# Side-chain substitutions in a nanobody against SpoVG

The target is septation protein SpoVG from Eubacteriales.

Target sequence: MEITDIKLRKLFNEGPLEAIYSITFDNELALHDVKLVKKEEGYIVVMPNRRLSNGLFKDIVHPINSVFRDKISSQIVNFHKNSLSNSEITLK

Starting nanobody, numbered sequentially along the chain: QVQLQESGGGSVQAGGSLKLSCAASGRFYSVFQIGWFRQAPGQDREFVATIAIYGETDYADSVKGRFTISRDNAKNTGYLQMNSLKPEDTAVYYCAAPILDRDDYGDEKLYWGQGTQVTVSS

Predicted structure:
């Protein structure tokens, strides 16, 4: 399964939430509400999630192995860094 | 694994304030969510508040406007500021964090702290 598109949906100037992305897999499946969270030593990618009846949030879509999770995370982080360096940001 | 340690419980008069802390430690350098739950004698454990690593919060209706959840991501620590306390807020307060399992298909499991007693006298 390959990422075929990455789109910046929103960029934030404050707080730990830095950006919201949409990603497309194999030109066939779009995944919305993927969050990029700034940390002291880099970024975390947070999958789309919803609030459960117990009040906690649970991922509604997620990788099921670390190899694929790391692949998604690194591709979004690299895209984000390159987009900021080039000052080219496209919102839809 | 994650270990959770609550602190800040105690006794206060109605209308008073307390601030609870939940320090998370373990092999994870980030806790994606921190939640607070409480259990009064003879009652089921109930949801109080939650905060995600990205800042989104939610509260039980019974505490909304009186309690404020926050977190310090650098310290892996969550906080619950409890204002305008009422006798019905008397309970053992637990912090909880879901297990972040990259290989788990099932429902989330929660790590729980030991609990801290909050007593509000009338």
């Amino acid at each position: 399964m390959e990422i075929t598109d990455i789109k910046l949906r929103k960029l934030f100037n404050e707080g730990p939430l830095e950006a919201i992305y949409s990603i497309t897999f194999d030109n066939e499946l779009a995944l919305h509400d993927v969050k990029l969270v700034k940390k002291e030593e880099g970024y975390i990618v947070v999958m789309p999630n919803r609030r459960l009846s117990n009040g906690l949030f649970k991922d509604i879509v997620h990788p099921i192995n670390s190899v694929f999770r790391d692949k998604i995370s690194s591709q979004i982080v690299n895209f984000h860094k390159n987009s900021l360096s080039n000052s080219e940001i496209t919102l839809k | 694994q994650v270990q959770l340690q609550e602190s800040g419980g105690g006794s206060v008069q109605a209308g008073g304030s307390l601030k609870l802390s939940c320090a998370a430690s373990g092999r994870f350098y980030s806790v994606f969510q921190i939640g607070w739950f409480r259990q009064a004698p003879g009652q089921d454990r109930e949801f109080v508040a939650t905060i995600a690593i990205y800042g989104e919060t939610d509260y039980a209706d019974s505490v909304k406007g009186r309690f404020t959840i926050s977190r310090d991501n650098a310290k892996n620590t969550g906080y619950l500021q409890m204002n305008s306390l009422k006798p019905e807020d008397t309970a053992v307060y637990y912090c909880a964090a879901p297990i972040l399992d990259r290989d788990d298909y099932g429902d989330e499991k929660l790590y729980w702290g030991q609990g801290t007693q909050v007593t509000v006298s009338s």

All structures and binding changes here come from a model's prediction of each variant's interface, not from measurement.

## Step 1. Y54D, D58E, D104L

Substituting Y54D and D58E in CDR2 and D104L in CDR3 gives a predicted loss, so the starting design remains the incumbent. Originally, Y54 rests against target L17, K35 and V46 and hydrogen-bonds to N49, D58 forms a salt bridge with target R51, and D104 only grazes target H62. The variant cannot be placed reliably, so its contacts offer no explanation.

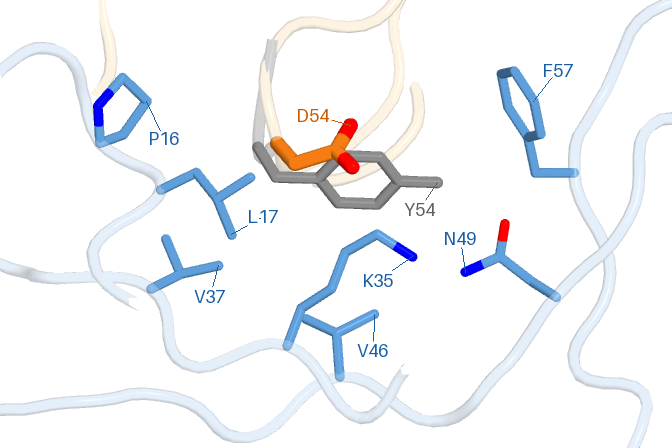
Y54D overlaid on the earlier pose near target L17, K35 and N49, with the old side chain gray, the new one orange and target residues blue. Dashes in these pictures mark polar contacts in a single prediction; the text counts only contacts that most of the models share.

## Step 2. Q33N, I53V, G55Y

Q33N in CDR1, with I53V and G55Y in CDR2, brings a large predicted gain, and all three are carried forward. The shorter N33 preserves the hydrogen bond to the backbone of target F57. Position 53 moves from target V37 to I44 and V46 as the pose shifts. Y55 reaches target P16, where glycine made no stable contact. Aromatic rings sit well against proline, but no substitution can be credited alone.

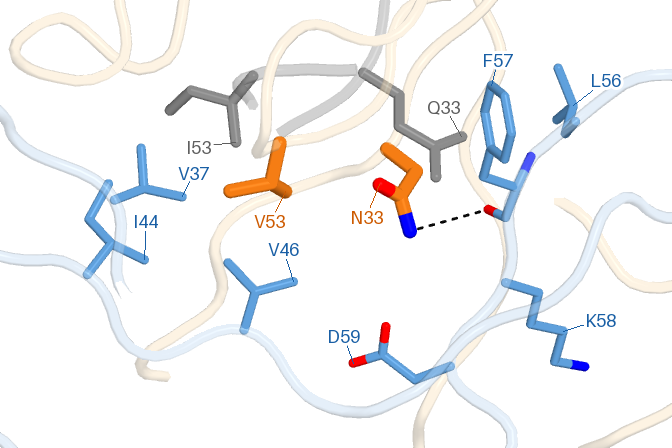
Q33N and I53V with target V37, I44, V46 and F57.

## Step 3. D58N

D58N in CDR2 produces a predicted loss. Asparagine still touches target R51, but a neutral hydrogen bond replaces the salt bridge. Since the two side chains are nearly the same size, the negative charge probably matters here.

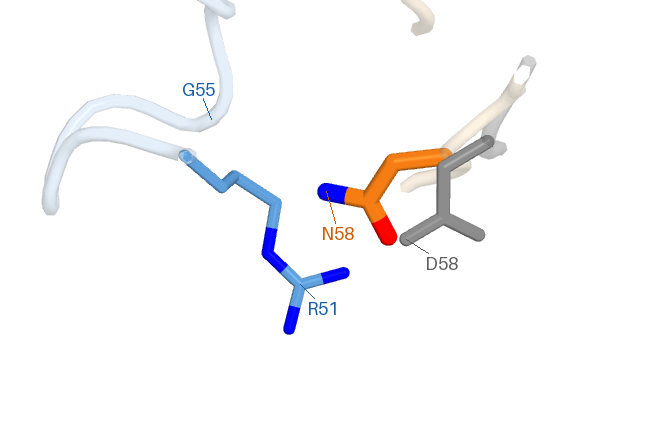
D58N beside target R51 and G55.

## Step 4. V31L, V53I, D58E

A large predicted loss follows V31L in CDR1 with V53I and D58E in CDR2. L31 gives up valine's contact with target I44, while I53 still meets I44 and V46 and E58 still pairs with target R51. Elsewhere, binder Y54 loses its hydrogen bond to target N49. Each side chain grows by one carbon, which together may disturb a close fit.

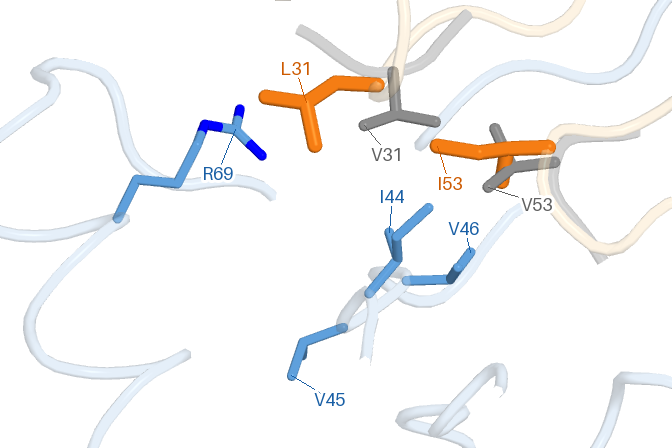
V53I and V31L near target I44 and V46.

## Step 5. G35K

With G35K in CDR1, the predicted loss is large. Glycine lies just within reach of target L56, and the lysine variant has no dependable pose. A long, charged side chain plausibly finds neither room nor a partner beside that leucine.

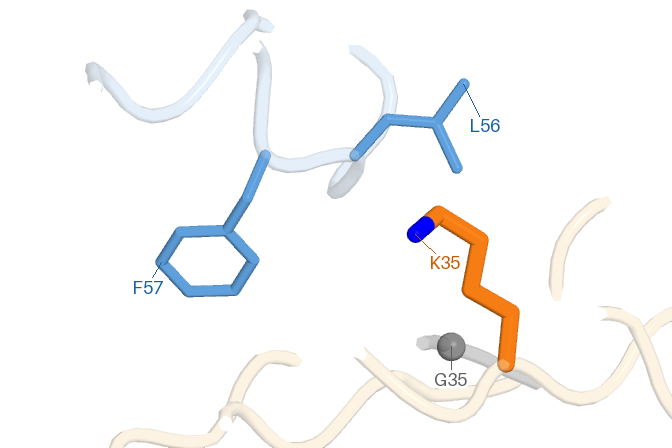
G35K near target L56 and F57.

## Step 6. Y29F, T50P, D58G

Combining Y29F in CDR1 with T50P and D58G in CDR2 yields a large predicted loss. F29 drops tyrosine's contact with target S66, P50 stays against target F57, and G58 forfeits the salt bridge to target R51. The pose shifts, breaking binder Y54's hydrogen bond to target N49. The missing charge fits step 3, although proline may also strain the backbone.

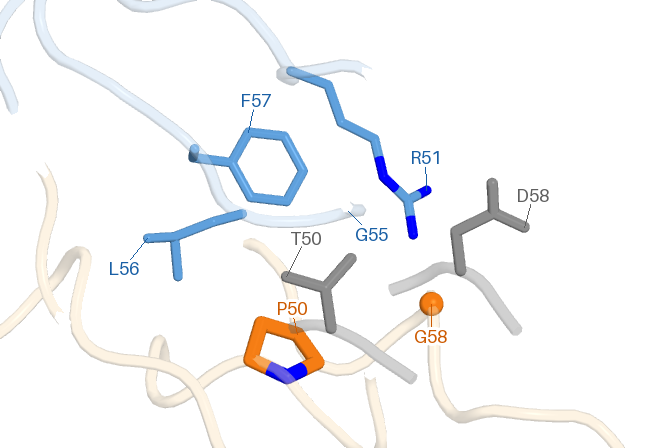
T50P and D58G with target R51, G55 and F57.

## Step 7. F32L, L100R, E108H

F32L in CDR1, with L100R and E108H in CDR3, gives a predicted gain and becomes the incumbent. In a shifted pose, L32 settles against target F57 and K58, whereas F32 had no lasting contact. Position 100 leaves target K58, D59 and H62 for R69, despite the like charges. H108 brushes target D59, and binder T50 gains a hydrogen bond to the backbone of target G55. Better packing and the removal of an acid near D59 may both help.

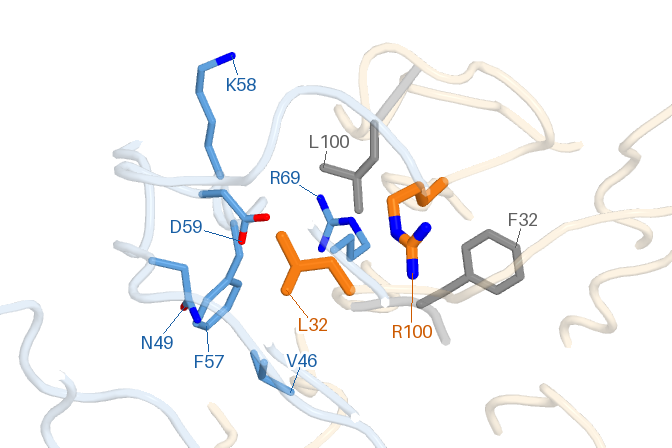
L100R and F32L near target F57, K58 and R69, with the old binder overlaid on the new pose.

## Step 8. S30D

S30D in CDR1 adds a predicted gain and is retained. Serine had no persistent partner in the incumbent, while aspartate lies against target I44. An acid is not an obvious match for isoleucine, so the benefit may be indirect: binder D107 now forms a salt bridge with target K58.

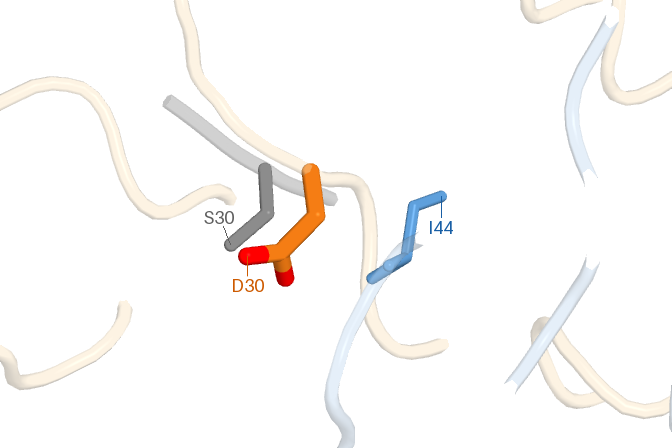
S30D beside target I44.

## Step 9. A52V, Y54D, D107N

The outcome of A52V and Y54D in CDR2 with D107N in CDR3 is a large predicted loss. V52, like alanine, contacts target F57. D54 keeps target L17 and forms a salt bridge with K35, but loses N49. N107 hydrogen-bonds to target H62 and surrenders the salt bridge to K58. The new ion pair apparently cannot offset the combined changes.

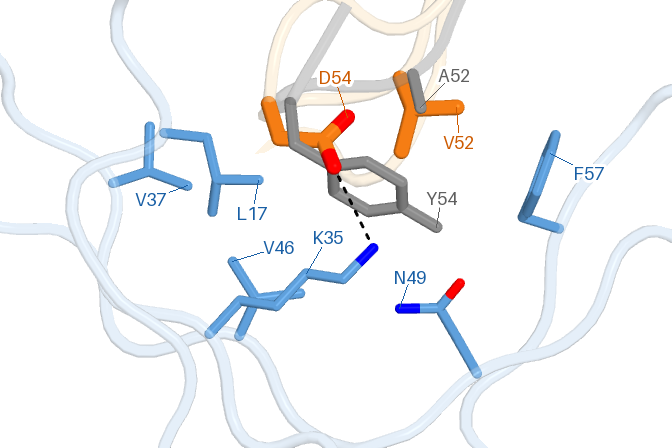
Y54D and A52V with target L17, K35, N49 and F57.

## Step 10. N33Q, R100L, H108E

Restoring the starting residues through N33Q in CDR1 and R100L and H108E in CDR3 causes a large predicted loss. Q33 hydrogen-bonds to the backbone of target G55 as well as F57, but binder T50 loses its own bond to G55. L100 stays against target R69 without the charge repulsion, while E108 brings a negative charge close to target D59. That new repulsion and the displacement of T50 are both plausible costs.

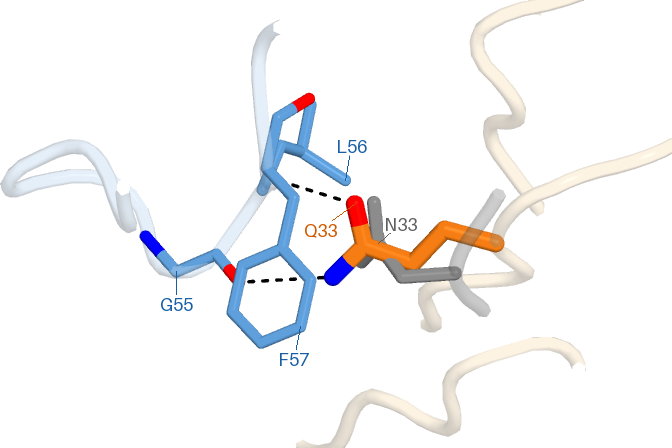
N33Q beside target G55, L56 and F57.

## Step 11. A96M

A96M, at the base of CDR3, leads to a large predicted loss. Methionine makes real contact with target L56, which alanine only skims, but binder N33 and F37 both lose that leucine. The added bulk seems to displace existing packing.

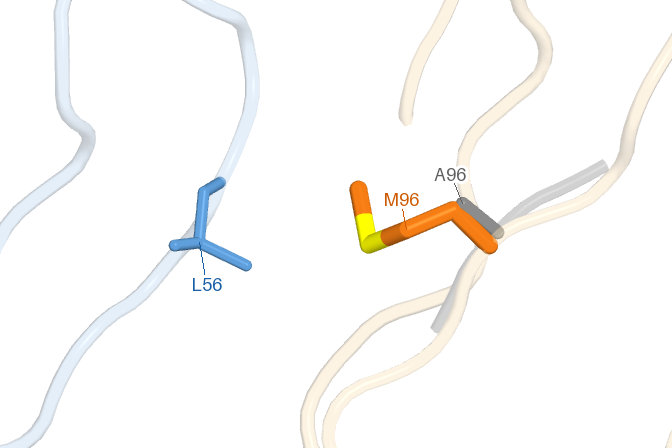
A96M beside target L56.

## Step 12. D30Y, T50E, H108R

Together, D30Y in CDR1, T50E in CDR2 and H108R in CDR3 incur a large predicted loss. Y30 extends from target I44 to V46 and hydrogen-bonds to the M47 backbone. E50 exchanges its bond to target G55 for a salt bridge with R51, and R108 pairs with target D59. However, the pose shifts and binder N33 loses target L56 and its bond to the F57 backbone. Attractive individual contacts may come at the expense of the central fit.

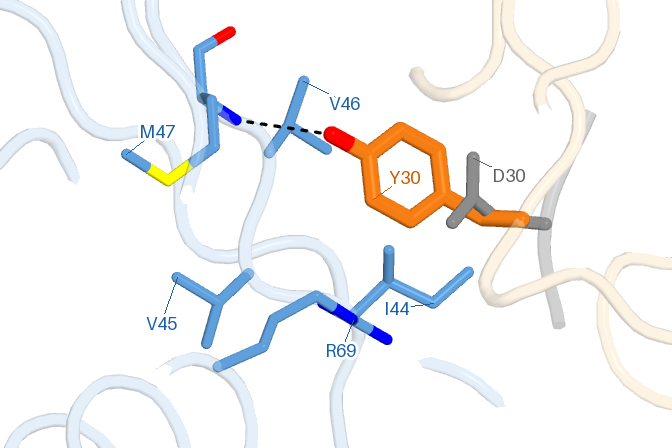
D30Y near target I44, V46 and M47.

## Step 13. L32I

L32I in CDR1 results in a predicted loss. Isoleucine keeps target F57 but lets go of K58, and binder D30 and Y54 lose their packing against target I44 and N49, respectively. The two residues are isomers, so shape is the likely cause: isoleucine branches closer to the backbone.

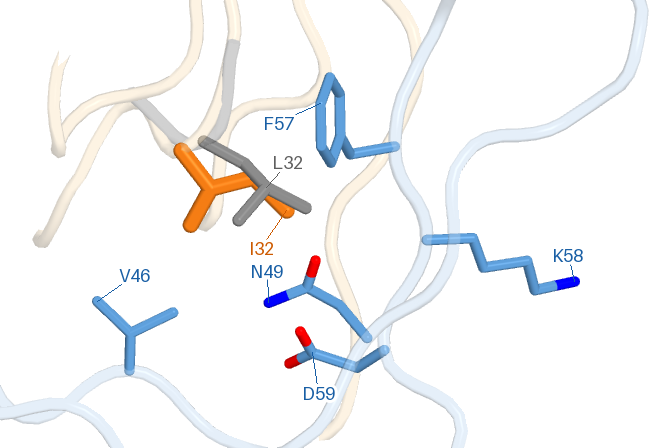
L32I near target F57 and K58.

## Step 14. A96S, R100G, Y105W

A96S, R100G and Y105W, all in CDR3, give a large predicted loss. S96 no longer reaches target L56, G100 abandons target R69, and W105 is as peripheral as tyrosine was, just grazing target H62. Hydrogen bonds from binder N33 to target F57 and from binder G106 to target R69 also disappear. Glycine may loosen the loop, though its effect is not isolated.

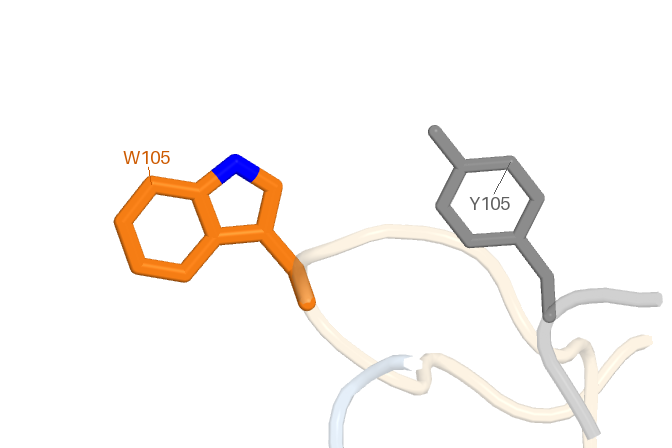
Y105W, with the old binder overlaid on the new pose and no target residue close enough to draw.

## Step 15. D103I

For D103I in CDR3, a large loss is predicted. Aspartate touches target S66, whereas isoleucine finds no regular partner. The pose shifts, pulling binder L32 off target F57 and K58 and binder N33 off target L56. A small polar residue probably suits this helical site and helps position the rest of the binder.

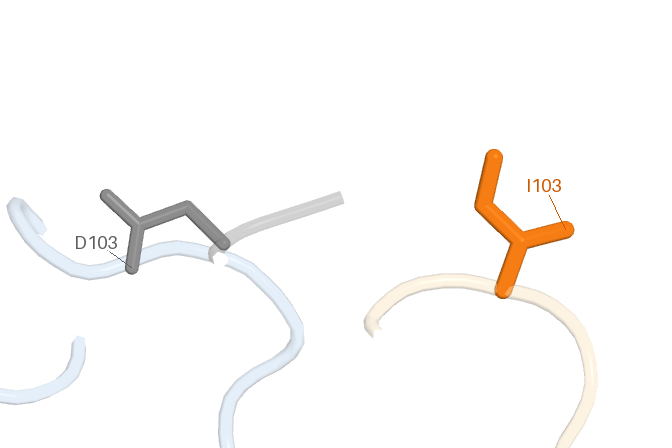
D103I, with the old binder overlaid on the new pose and no target residue within drawing range.

## Step 16. R100N

R100N in CDR3 gives a predicted loss. Asparagine leaves target R69, hydrogen-bonds to K58 and D59, and touches H62. This looks favorable locally, but the pose shifts and binder L32 and N33 lose the same contacts as in step 15. Arginine may support the better overall pose despite facing a like charge.

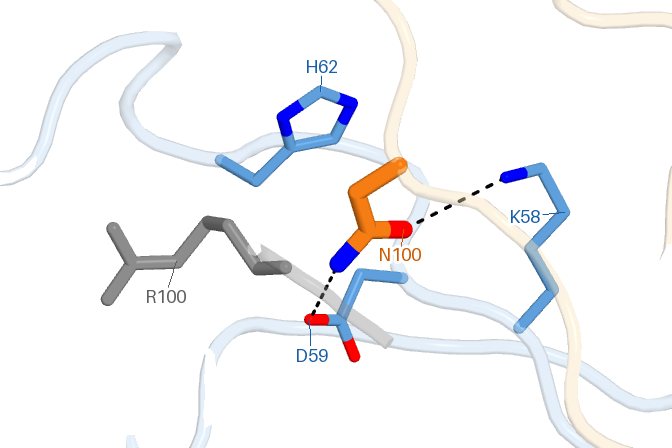
R100N near target K58, D59 and H62, with the old binder overlaid on the new pose.

## Step 17. Y54E, D58W, P98V

Y54E and D58W in CDR2 with P98V in CDR3 bring a large predicted loss. E54 forms a salt bridge with target K35 but loses L17 and N49. W58 lies against target R51 and F57 without aspartate's salt bridge, and V98 engages target L56 more fully than proline. Removing the tyrosine and the R51 ion pair likely outweighs the new contacts.

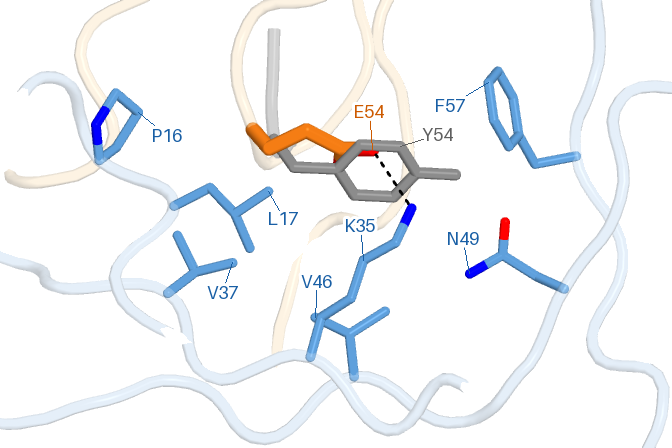
Y54E with target L17, K35 and N49.

## What the predictions favor for SpoVG

The best design is the incumbent from step 8. It carries S30D, F32L, Q33N, I53V, G55Y, L100R and E108H, with a confidently modelled interface and a large predicted gain over the start.

Final sequence: QVQLQESGGGSVQAGGSLKLSCAASGRFYDVLNIGWFRQAPGQDREFVATIAVYYETDYADSVKGRFTISRDNAKNTGYLQMNSLKPEDTAVYYCAAPIRDRDDYGDHKLYWGQGTQVTVSS

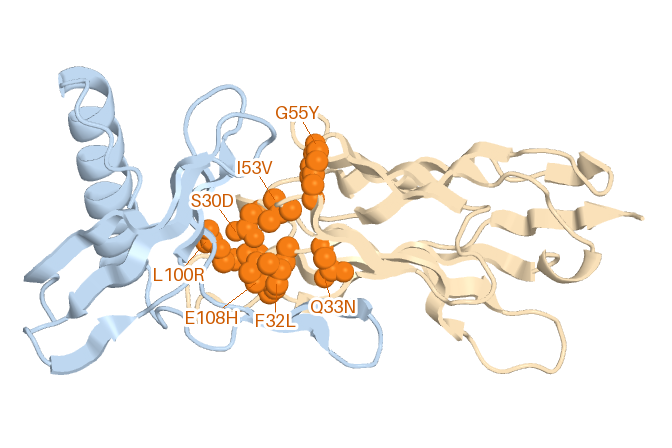
The final complex, with the target pale blue, the binder pale orange and side chains that differ from the start as orange spheres.

The interface centers on the target strand from G55 to K58. Here the predictions favor leucine over isoleucine at binder position 32, backbone hydrogen bonds from binder N33 and T50, and packing around target L56 by binder F37 and L110. Binder positions 35 and 96 appear to need small residues.

In CDR2, the predictions favor an acid at position 58, facing target R51. The best design also places V53 against target V46, Y55 against target P16, and Y54 across target L17, K35 and N49. Every variant with an acid at position 54 fares worse, although always alongside other substitutions.

Binder D30, R100 and D103 each outperform the single substitution compared with them, apparently by supporting contacts elsewhere, such as the salt bridge from binder D107 to target K58. The predictions argue against bulk beside target L56, a hydrophobic residue at binder position 103 and, less certainly, an acid near target D59. Above all, they disfavor new contacts gained by pulling binder L32 and N33 away from the central strand.